# Design review: a nanobody against ribosomal protein uL18

A phenylalanine stood out on the strands of the target site, forming an aromatic patch with a nearby tyrosine. The target was bacterial uL18, a protein of the large ribosomal subunit.

Target sequence: MNTKNLLNKKRISRKKRTRAKISGSSERPRLSIFRSTRFLYAQLIDDTRHKTLASATTRSLNVEEKKKKKTEQAKILGVVIAKKAVELGIKKIIIDRGSYRYHGRVKALTEGVRSEGLSI

Starting nanobody: EVQLVESGGGVVQPGGSLRLSCAASGFPVSKLVMYWYRQAAGIERELIASIIDDEFIRYVDSVKGRFTISRDNSENTMYLQMNSLRAEDTGLYYCAANEPRLSLVVGPVTEWYWGQGTLVTVSS

Backbone model:
Amino acid sequence: MNTKNLLNKKRISRKKRTRAKISGSSERPRLSIFRSTRFLYAQLIDDTRHKTLASATTRSLNVEEKKKKKTEQAKILGVVIAKKAVELGIKKIIIDRGSYRYHGRVKALTEGVRSEGLSI
Amino acid sequence: EVQLVESGGGVVQPGGSLRLSCAASGFPVSKLVMYWYRQAAGIERELIASIIDDEFIRYVDSVKGRFTISRDNSENTMYLQMNSLRAEDTGLYYCAANEPRLSLVVGPVTEWYWGQGTLVTVSS
Repeated sequence: MNTKNLLNKKRISRKKRTRAKISGSSERPRLSIFRSTRFLYAQLIDDTRHKTLASATTRSLNVEEKKKKKTEQAKILGVVIAKKAVELGIKKIIIDRGSYRYHGRVKALTEGVRSEGLSI
Repeated sequence: EVQLVESGGGVVQPGGSLRLSCAASGFPVSKLVMYWYRQAAGIERELIASIIDDEFIRYVDSVKGRFTISRDNSENTMYLQMNSLRAEDTGLYYCAANEPRLSLVVGPVTEWYWGQGTLVTVSS
């Protein structure tokens, strides 16, 4: 058996077994996104300590903010969560959008996060 | 103080079904963010499903279409209906919860509450 081919097979198998698992830490927390027809909810999670560092929802926006387009509301949510992350000294996060496409409200939320200086 | 107690685990053959329960006390489940996690031997605990009121429900891809998370506010209990079970679903299943911050004014760090787990074994 060729040793080089065996090493490649092992690397591929490990990658497949651990692919798709997303886990946040204190230094790079996980931003978990929930989307419904009307609203977004986001949590910033430290999976190593099982703590939620921040959360917010577009359901709680004020009357003026709720008059805006849903993508603008999503961007506001991203800004709010990111400002809290910055206050906590966080510079980098992992976006956990699950099976949602990077489009529409999910994209706008992510752009709001980036606008506050966080690396993704 | 919120307490979570899981039940309904057991041994089942591949293709079988189980329904897990997570009975909560000390706080209404209607006001919690609630989760199901599982932990296979030698692997880190993984989130598999979560629910925030009746409007926000998420699953990981490996269970989507097979598992259904729900809750019954009158019984103060969350459920996980597991269908089409596979050997890789074997593990210790934990219920978890936290109190959501449902405003734009984010508050202090919140602790999570955890149950002790209920064992699910899928084997022939």

Every structure, and every verdict on binding, was computed rather than measured. Numbering runs sequentially along each chain and follows no antibody scheme. Each mutant was made from the baseline, meaning the best design at that point.

## 1. Ser50Met and Glu55Ser

In the binder's CDR2, Ser50 lay against target Phe34, while Glu55 hydrogen-bonded to Ser36, touched Phe39 and formed salt bridges with Arg38 and Arg59. The mutant was predicted to underperform the baseline. No reliable complex emerged, and either crowding at position 50 or lost charge pairing could have been responsible.

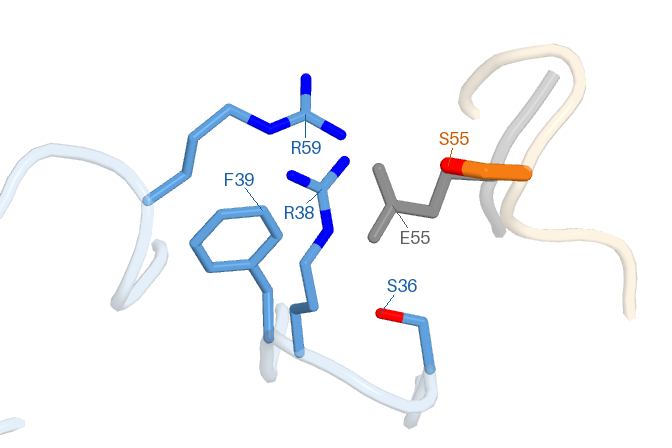
Glu55Ser near target Ser36, Arg38, Phe39 and Arg59, with the old side chain gray, the new one orange and the target's residues blue. Throughout, dashed lines are the polar contacts of just the one model drawn; the description keeps to bonds found in a majority of the models.

## 2. Ser50Ile

This change replaced only the serine touching target Phe34. Its computed effect was unfavorable for binding. The mutant could not be placed with confidence, but there may be little room for a larger side chain beside that ring.

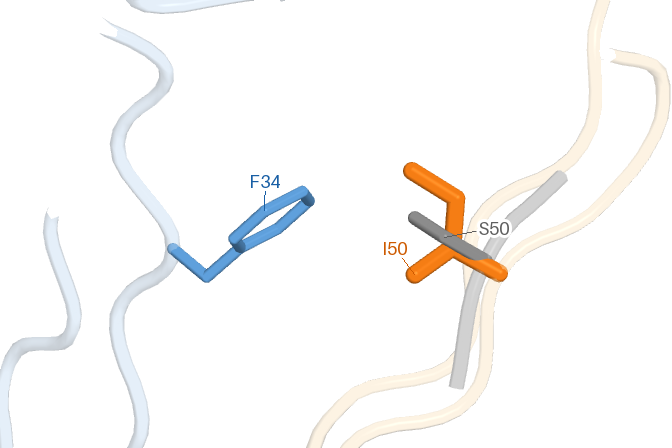
Ser50Ile beside target Phe34.

## 3. Val106Pro

Val106, in CDR3, rested against target Ala54 and Lys84. With proline introduced, the complex was predicted to be tighter, and the change was kept. Pro106 made no consistent contact, but binder Val33 reached Tyr41, binder Arg58 reached Tyr100, and binder Trp112 gained a backbone hydrogen bond with His50. Proline may have helped indirectly by restricting the loop's shape.

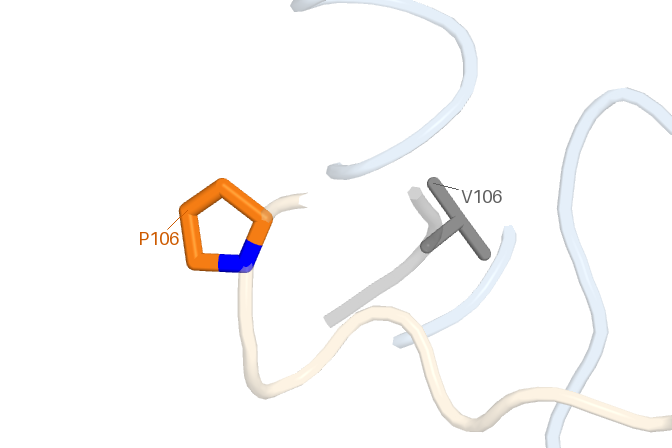
Val106Pro in the binder.

## 4. Ile52Leu and Phe56Met

Both CDR2 residues covered target Phe34 and Tyr41, and Phe56 also touched Arg35, Ser36, Phe39 and Leu40. The pair outperformed the baseline in the prediction and was carried forward. The new side chains kept the same partners. Binder Val33 gained contact with Phe34 and Pro106 with Val80, although Glu55 left Phe39 and Trp112 lost its new backbone bond. Leucine and flexible methionine may fit the aromatic patch better, but neither was tested alone.

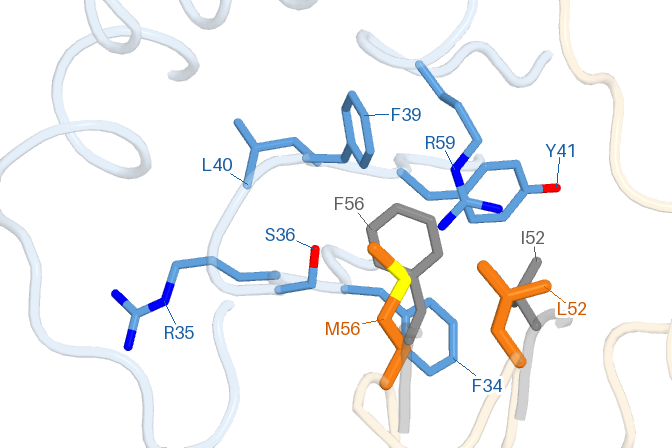
Ile52Leu and Phe56Met around target Phe34, Phe39 and Tyr41.

## 5. Arg58Lys

Arg58, in CDR2, formed a salt bridge with target Asp96, hydrogen-bonded to Ser32 and the backbones of Ile33 and Asp96, and leaned on Phe34. It also sat near the like-charged target Arg30. The computed effect of lysine was strongly unfavorable, and no dependable binding geometry resulted. Lysine keeps the charge but probably cannot reproduce the hydrogen bonds of arginine's flat guanidinium group.

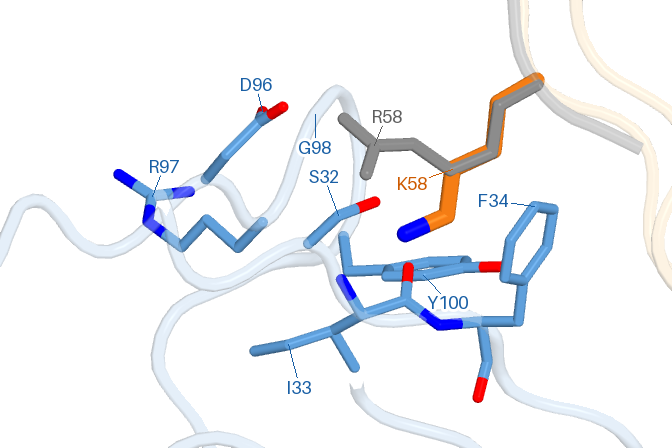
Arg58Lys with target Ser32, Ile33, Phe34 and Asp96.

## 6. Asn98Glu

Asn98, early in CDR3, hydrogen-bonded to target Gln43. With glutamate there, the modelled complex was much weaker. Its arrangement was uncertain, but a longer, charged side chain that cannot donate a hydrogen bond plausibly suits this polar spot poorly.

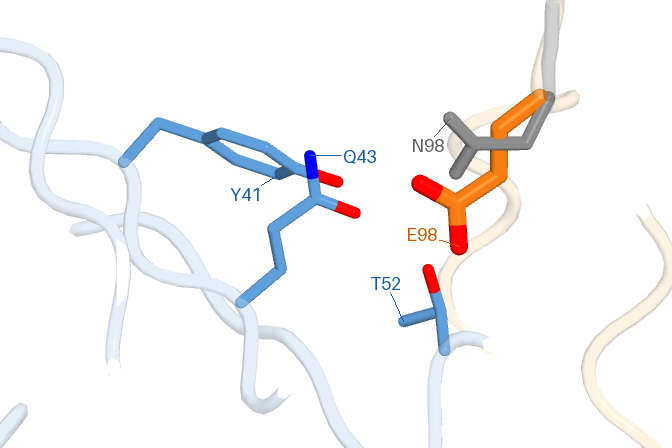
Asn98Glu near target Tyr41, Gln43 and Thr52.

## 7. Leu102Lys and Pro108Lys

In CDR3, Leu102 touched target Thr57 and made a backbone hydrogen bond to Ser60, while Pro108 only grazed Thr52. The mutant was predicted to outperform the baseline and replaced it. Neither lysine made substantial contact. Instead, binder Ser103 met Thr52 and paired its backbone with that of Ser55, and binder Glu55 bonded to Thr37. The loop lost its packing against target Leu61, Val80 and Lys84. CDR3 seems to have resettled along the target strand, through either change or both.

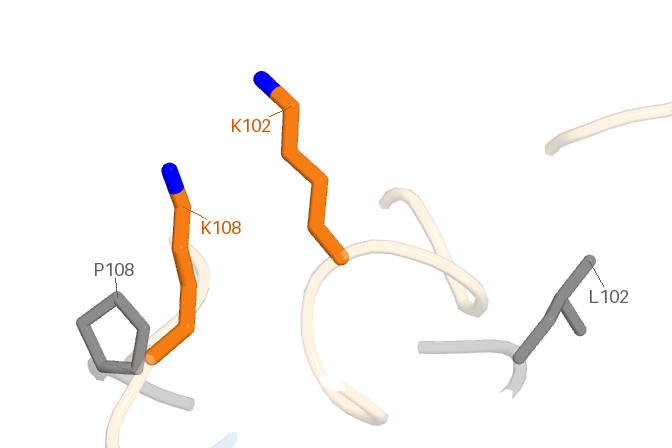
Leu102Lys and Pro108Lys in the binder.

## 8. Arg58Lys and Ser103Asp

Arg58 held its network around target Asp96, while Ser103 hydrogen-bonded to target Tyr41 and Ser55 and touched Thr52 and Ala54. Together the changes were computed to be very unfavorable for binding. No trustworthy structure emerged. Arg58Lys had already been costly alone, so the aspartate's share could not be judged.

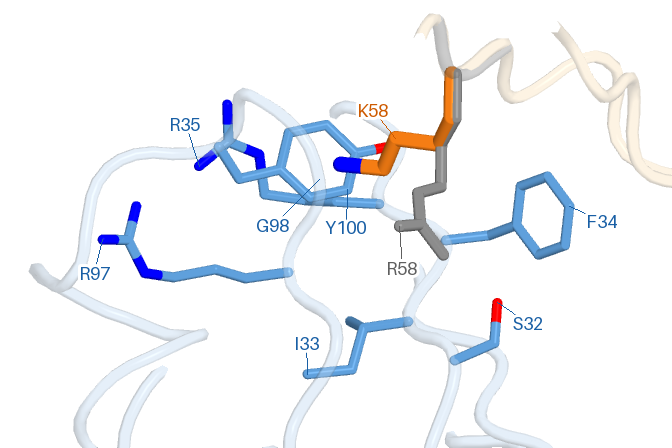
Arg58Lys near target Ser32, Phe34 and Tyr100.

## 9. Glu55Asn and Pro100Tyr

Glu55 touched target Ser36 and bonded to Thr37, and Pro100 of CDR3 sat against target Tyr41. With both replaced, the complex was predicted to be far weaker. The new contacts could not be established. A bulky tyrosine may have crowded the interface or loosened the loop, though losing the acid could also have mattered.

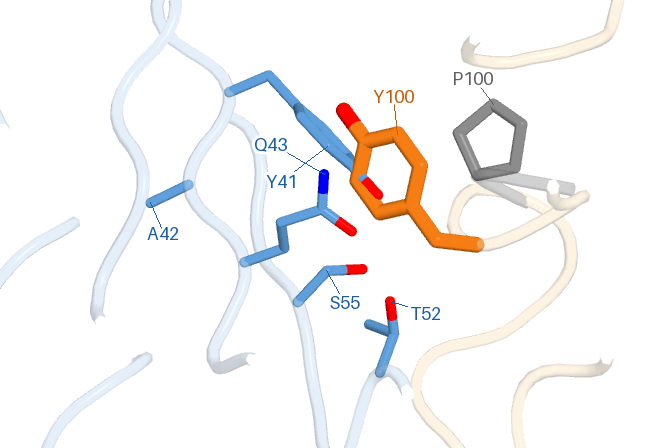
Pro100Tyr near target Tyr41, Gln43 and Ser55.

## 10. Glu55Arg and Tyr59Phe

Glu55 lay at the target's Ser36 and Thr37, whereas Tyr59, also in CDR2, had no lasting contact. The mutant fell far below the baseline in predicted binding. Arg55 came close to target Arg38, and Phe59 merely brushed Ser99. Charge repulsion is a likely explanation, although the changes were not separated.

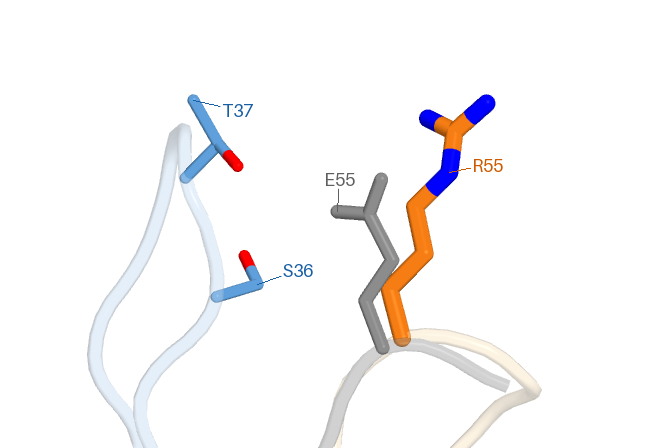
Glu55Arg beside target Ser36 and Thr37.

## 11. Ser50Asp and Arg58Ser

Both original residues touched target Phe34, and Arg58 also linked Ser32, Ile33 and Asp96. The computed effect was heavily unfavorable. The binder found no convincing placement, perhaps because serine could not span the arginine's network, because aspartate put a charge against an aromatic ring, or both.

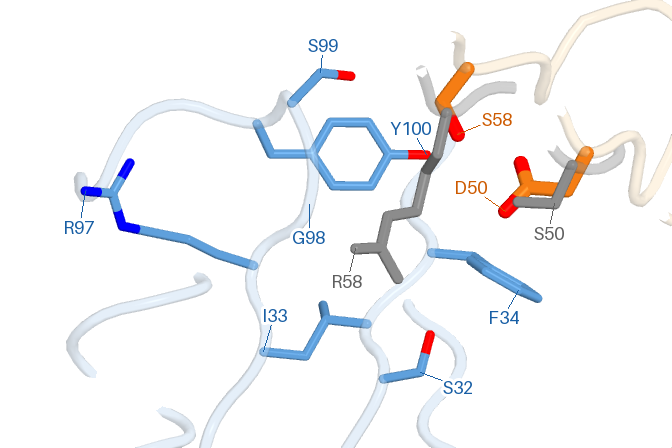
Ser50Asp and Arg58Ser around target Ser32, Ile33 and Phe34.

## 12. Arg58Lys

This change was repeated alone on the current baseline, where Arg58 touched target Tyr100 as well as its earlier partners. The modelled complex was again much weaker, with no reliable geometry. The rearranged CDR3 apparently did nothing to make the arginine dispensable.

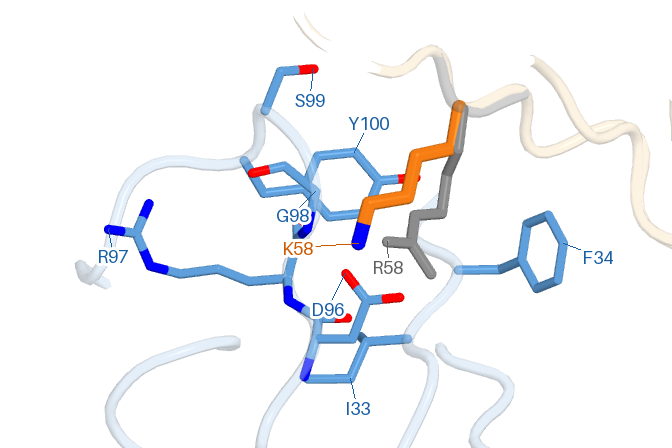
Arg58Lys with target Phe34, Asp96 and Tyr100.

## 13. Arg58Val and Leu104Asp

Arg58 bridged to target Asp96. Leu104, in CDR3, lay along target Ser55, Ala56 and Thr57, with backbone hydrogen bonds to Ser55 and Lys84. The mutant was predicted to underperform the baseline by a wide margin. Its contacts remained unresolved, and the loss of either arginine's polar bonds or leucine's nonpolar packing could have contributed.

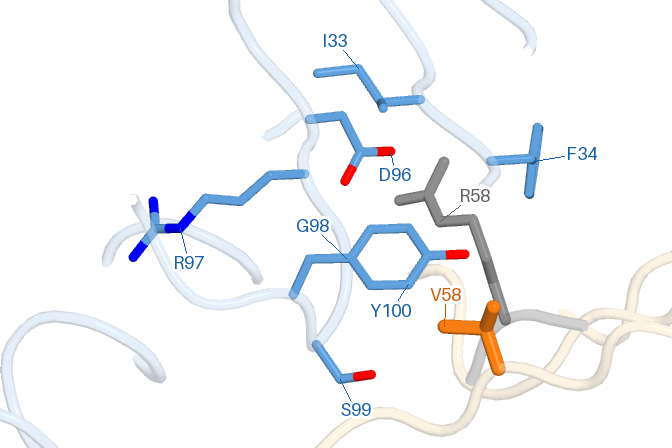
Arg58Val near target Ile33, Phe34 and Asp96.

## 14. Val33Ile

Val33, in CDR1, touched target Phe34. Isoleucine was computed to be favorable for binding and joined the baseline. It reached both Phe34 and Tyr41, while binder Met56 gave up its contact with Tyr41. The extra carbon probably filled space over the two rings.

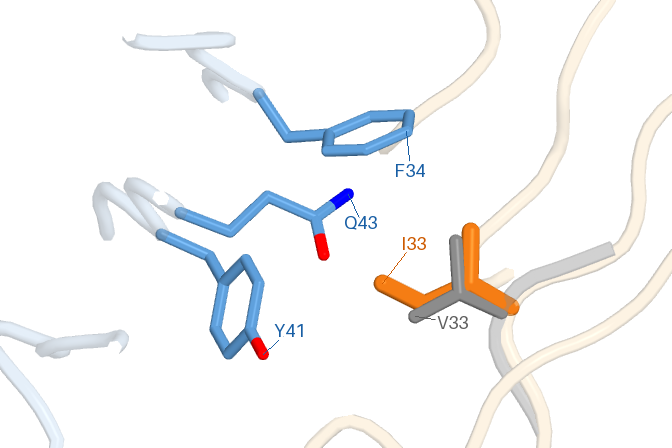
Val33Ile with target Phe34, Tyr41 and Gln43.

## 15. Ser103Asp

Ser103 touched target Thr52 and Ala54 and bonded to Ser55 through both backbone and side chain. With aspartate introduced, the predicted complex was far weaker. Asp103 traded those contacts for a salt bridge with target Lys84, and binder Pro100 lost its backbone bond to Tyr41. CDR2 gained bonds to target Ser99 and Tyr100 but lost some packing at Arg35 and Ser36. The new interactions apparently could not make up for serine's close fit against the strand.

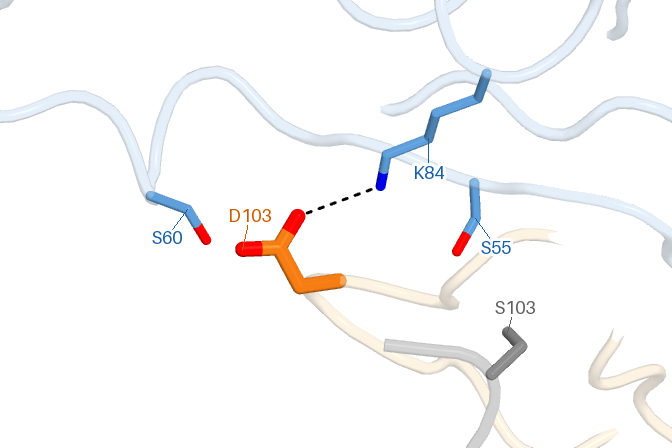
Ser103Asp with target Ser55, Ser60 and Lys84.

## 16. Arg58Glu

Arg58 still engaged target Ser32, Ile33, Phe34, Asp96 and Tyr100. The charge reversal was predicted to underperform the baseline. Glu58 hydrogen-bonded to target Ser99 and Tyr100 and touched the latter, but lost the other partners. These substitute bonds may explain why the drop was milder than with lysine, a difference that charge alone would not predict.

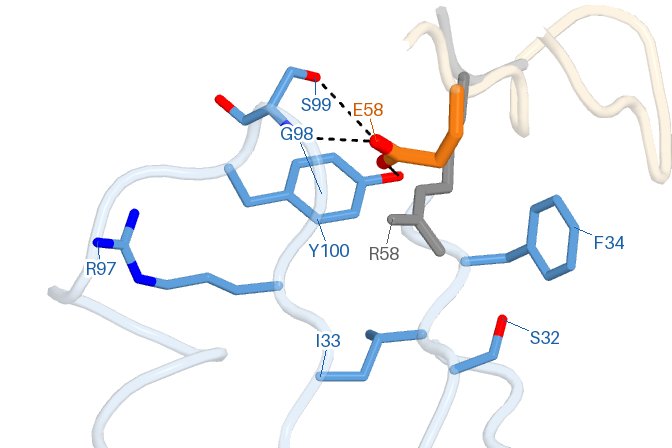
Arg58Glu near target Phe34, Ser99 and Tyr100.

## The final design and what the target favored

The best design was mutant 14, carrying Val33Ile, Ile52Leu, Phe56Met, Leu102Lys, Val106Pro and Pro108Lys. It was predicted to bind far better than the starting nanobody, with a confidently modelled interface.

Final sequence: EVQLVESGGGVVQPGGSLRLSCAASGFPVSKLIMYWYRQAAGIERELIASILDDEMIRYVDSVKGRFTISRDNSENTMYLQMNSLRAEDTGLYYCAANEPRKSLVPGKVTEWYWGQGTLVTVSS

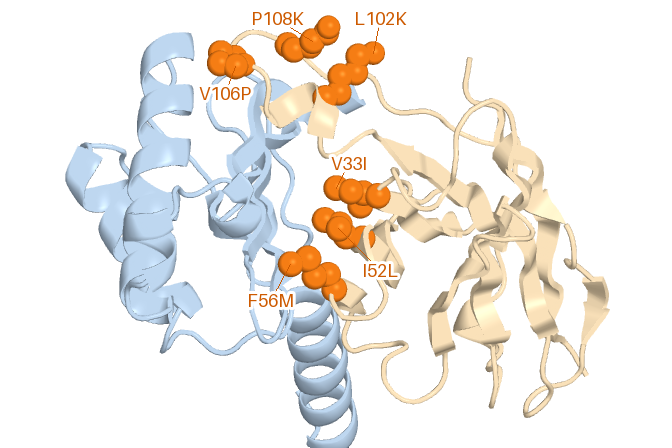
The whole final complex, with the target pale blue, the binder pale orange and side chains that differ from the start as orange spheres.

The predictions favored aliphatic cover for the patch around target Phe34 and Tyr41, supplied by binder Ile33, Leu52, Met56 and Pro100, with a small serine at position 50. They also favored specific polar side chains: Arg58 for target Ser32, Ile33 and Asp96, Asn98 for Gln43 and Thr52, and Ser103 for Ser55. Binder residues 109 to 112 lay along target His50 to Leu53, but were never varied. The gains in CDR3 came from new residues that scarcely touched the target, which suggests that loop shape mattered.

The same predictions argued against replacing Arg58, even with lysine, enlarging Ser50, or putting an acid at binder position 98 or 103. Glutamate looked the safer choice at position 55, near the target's arginines, although that position was only ever changed alongside another.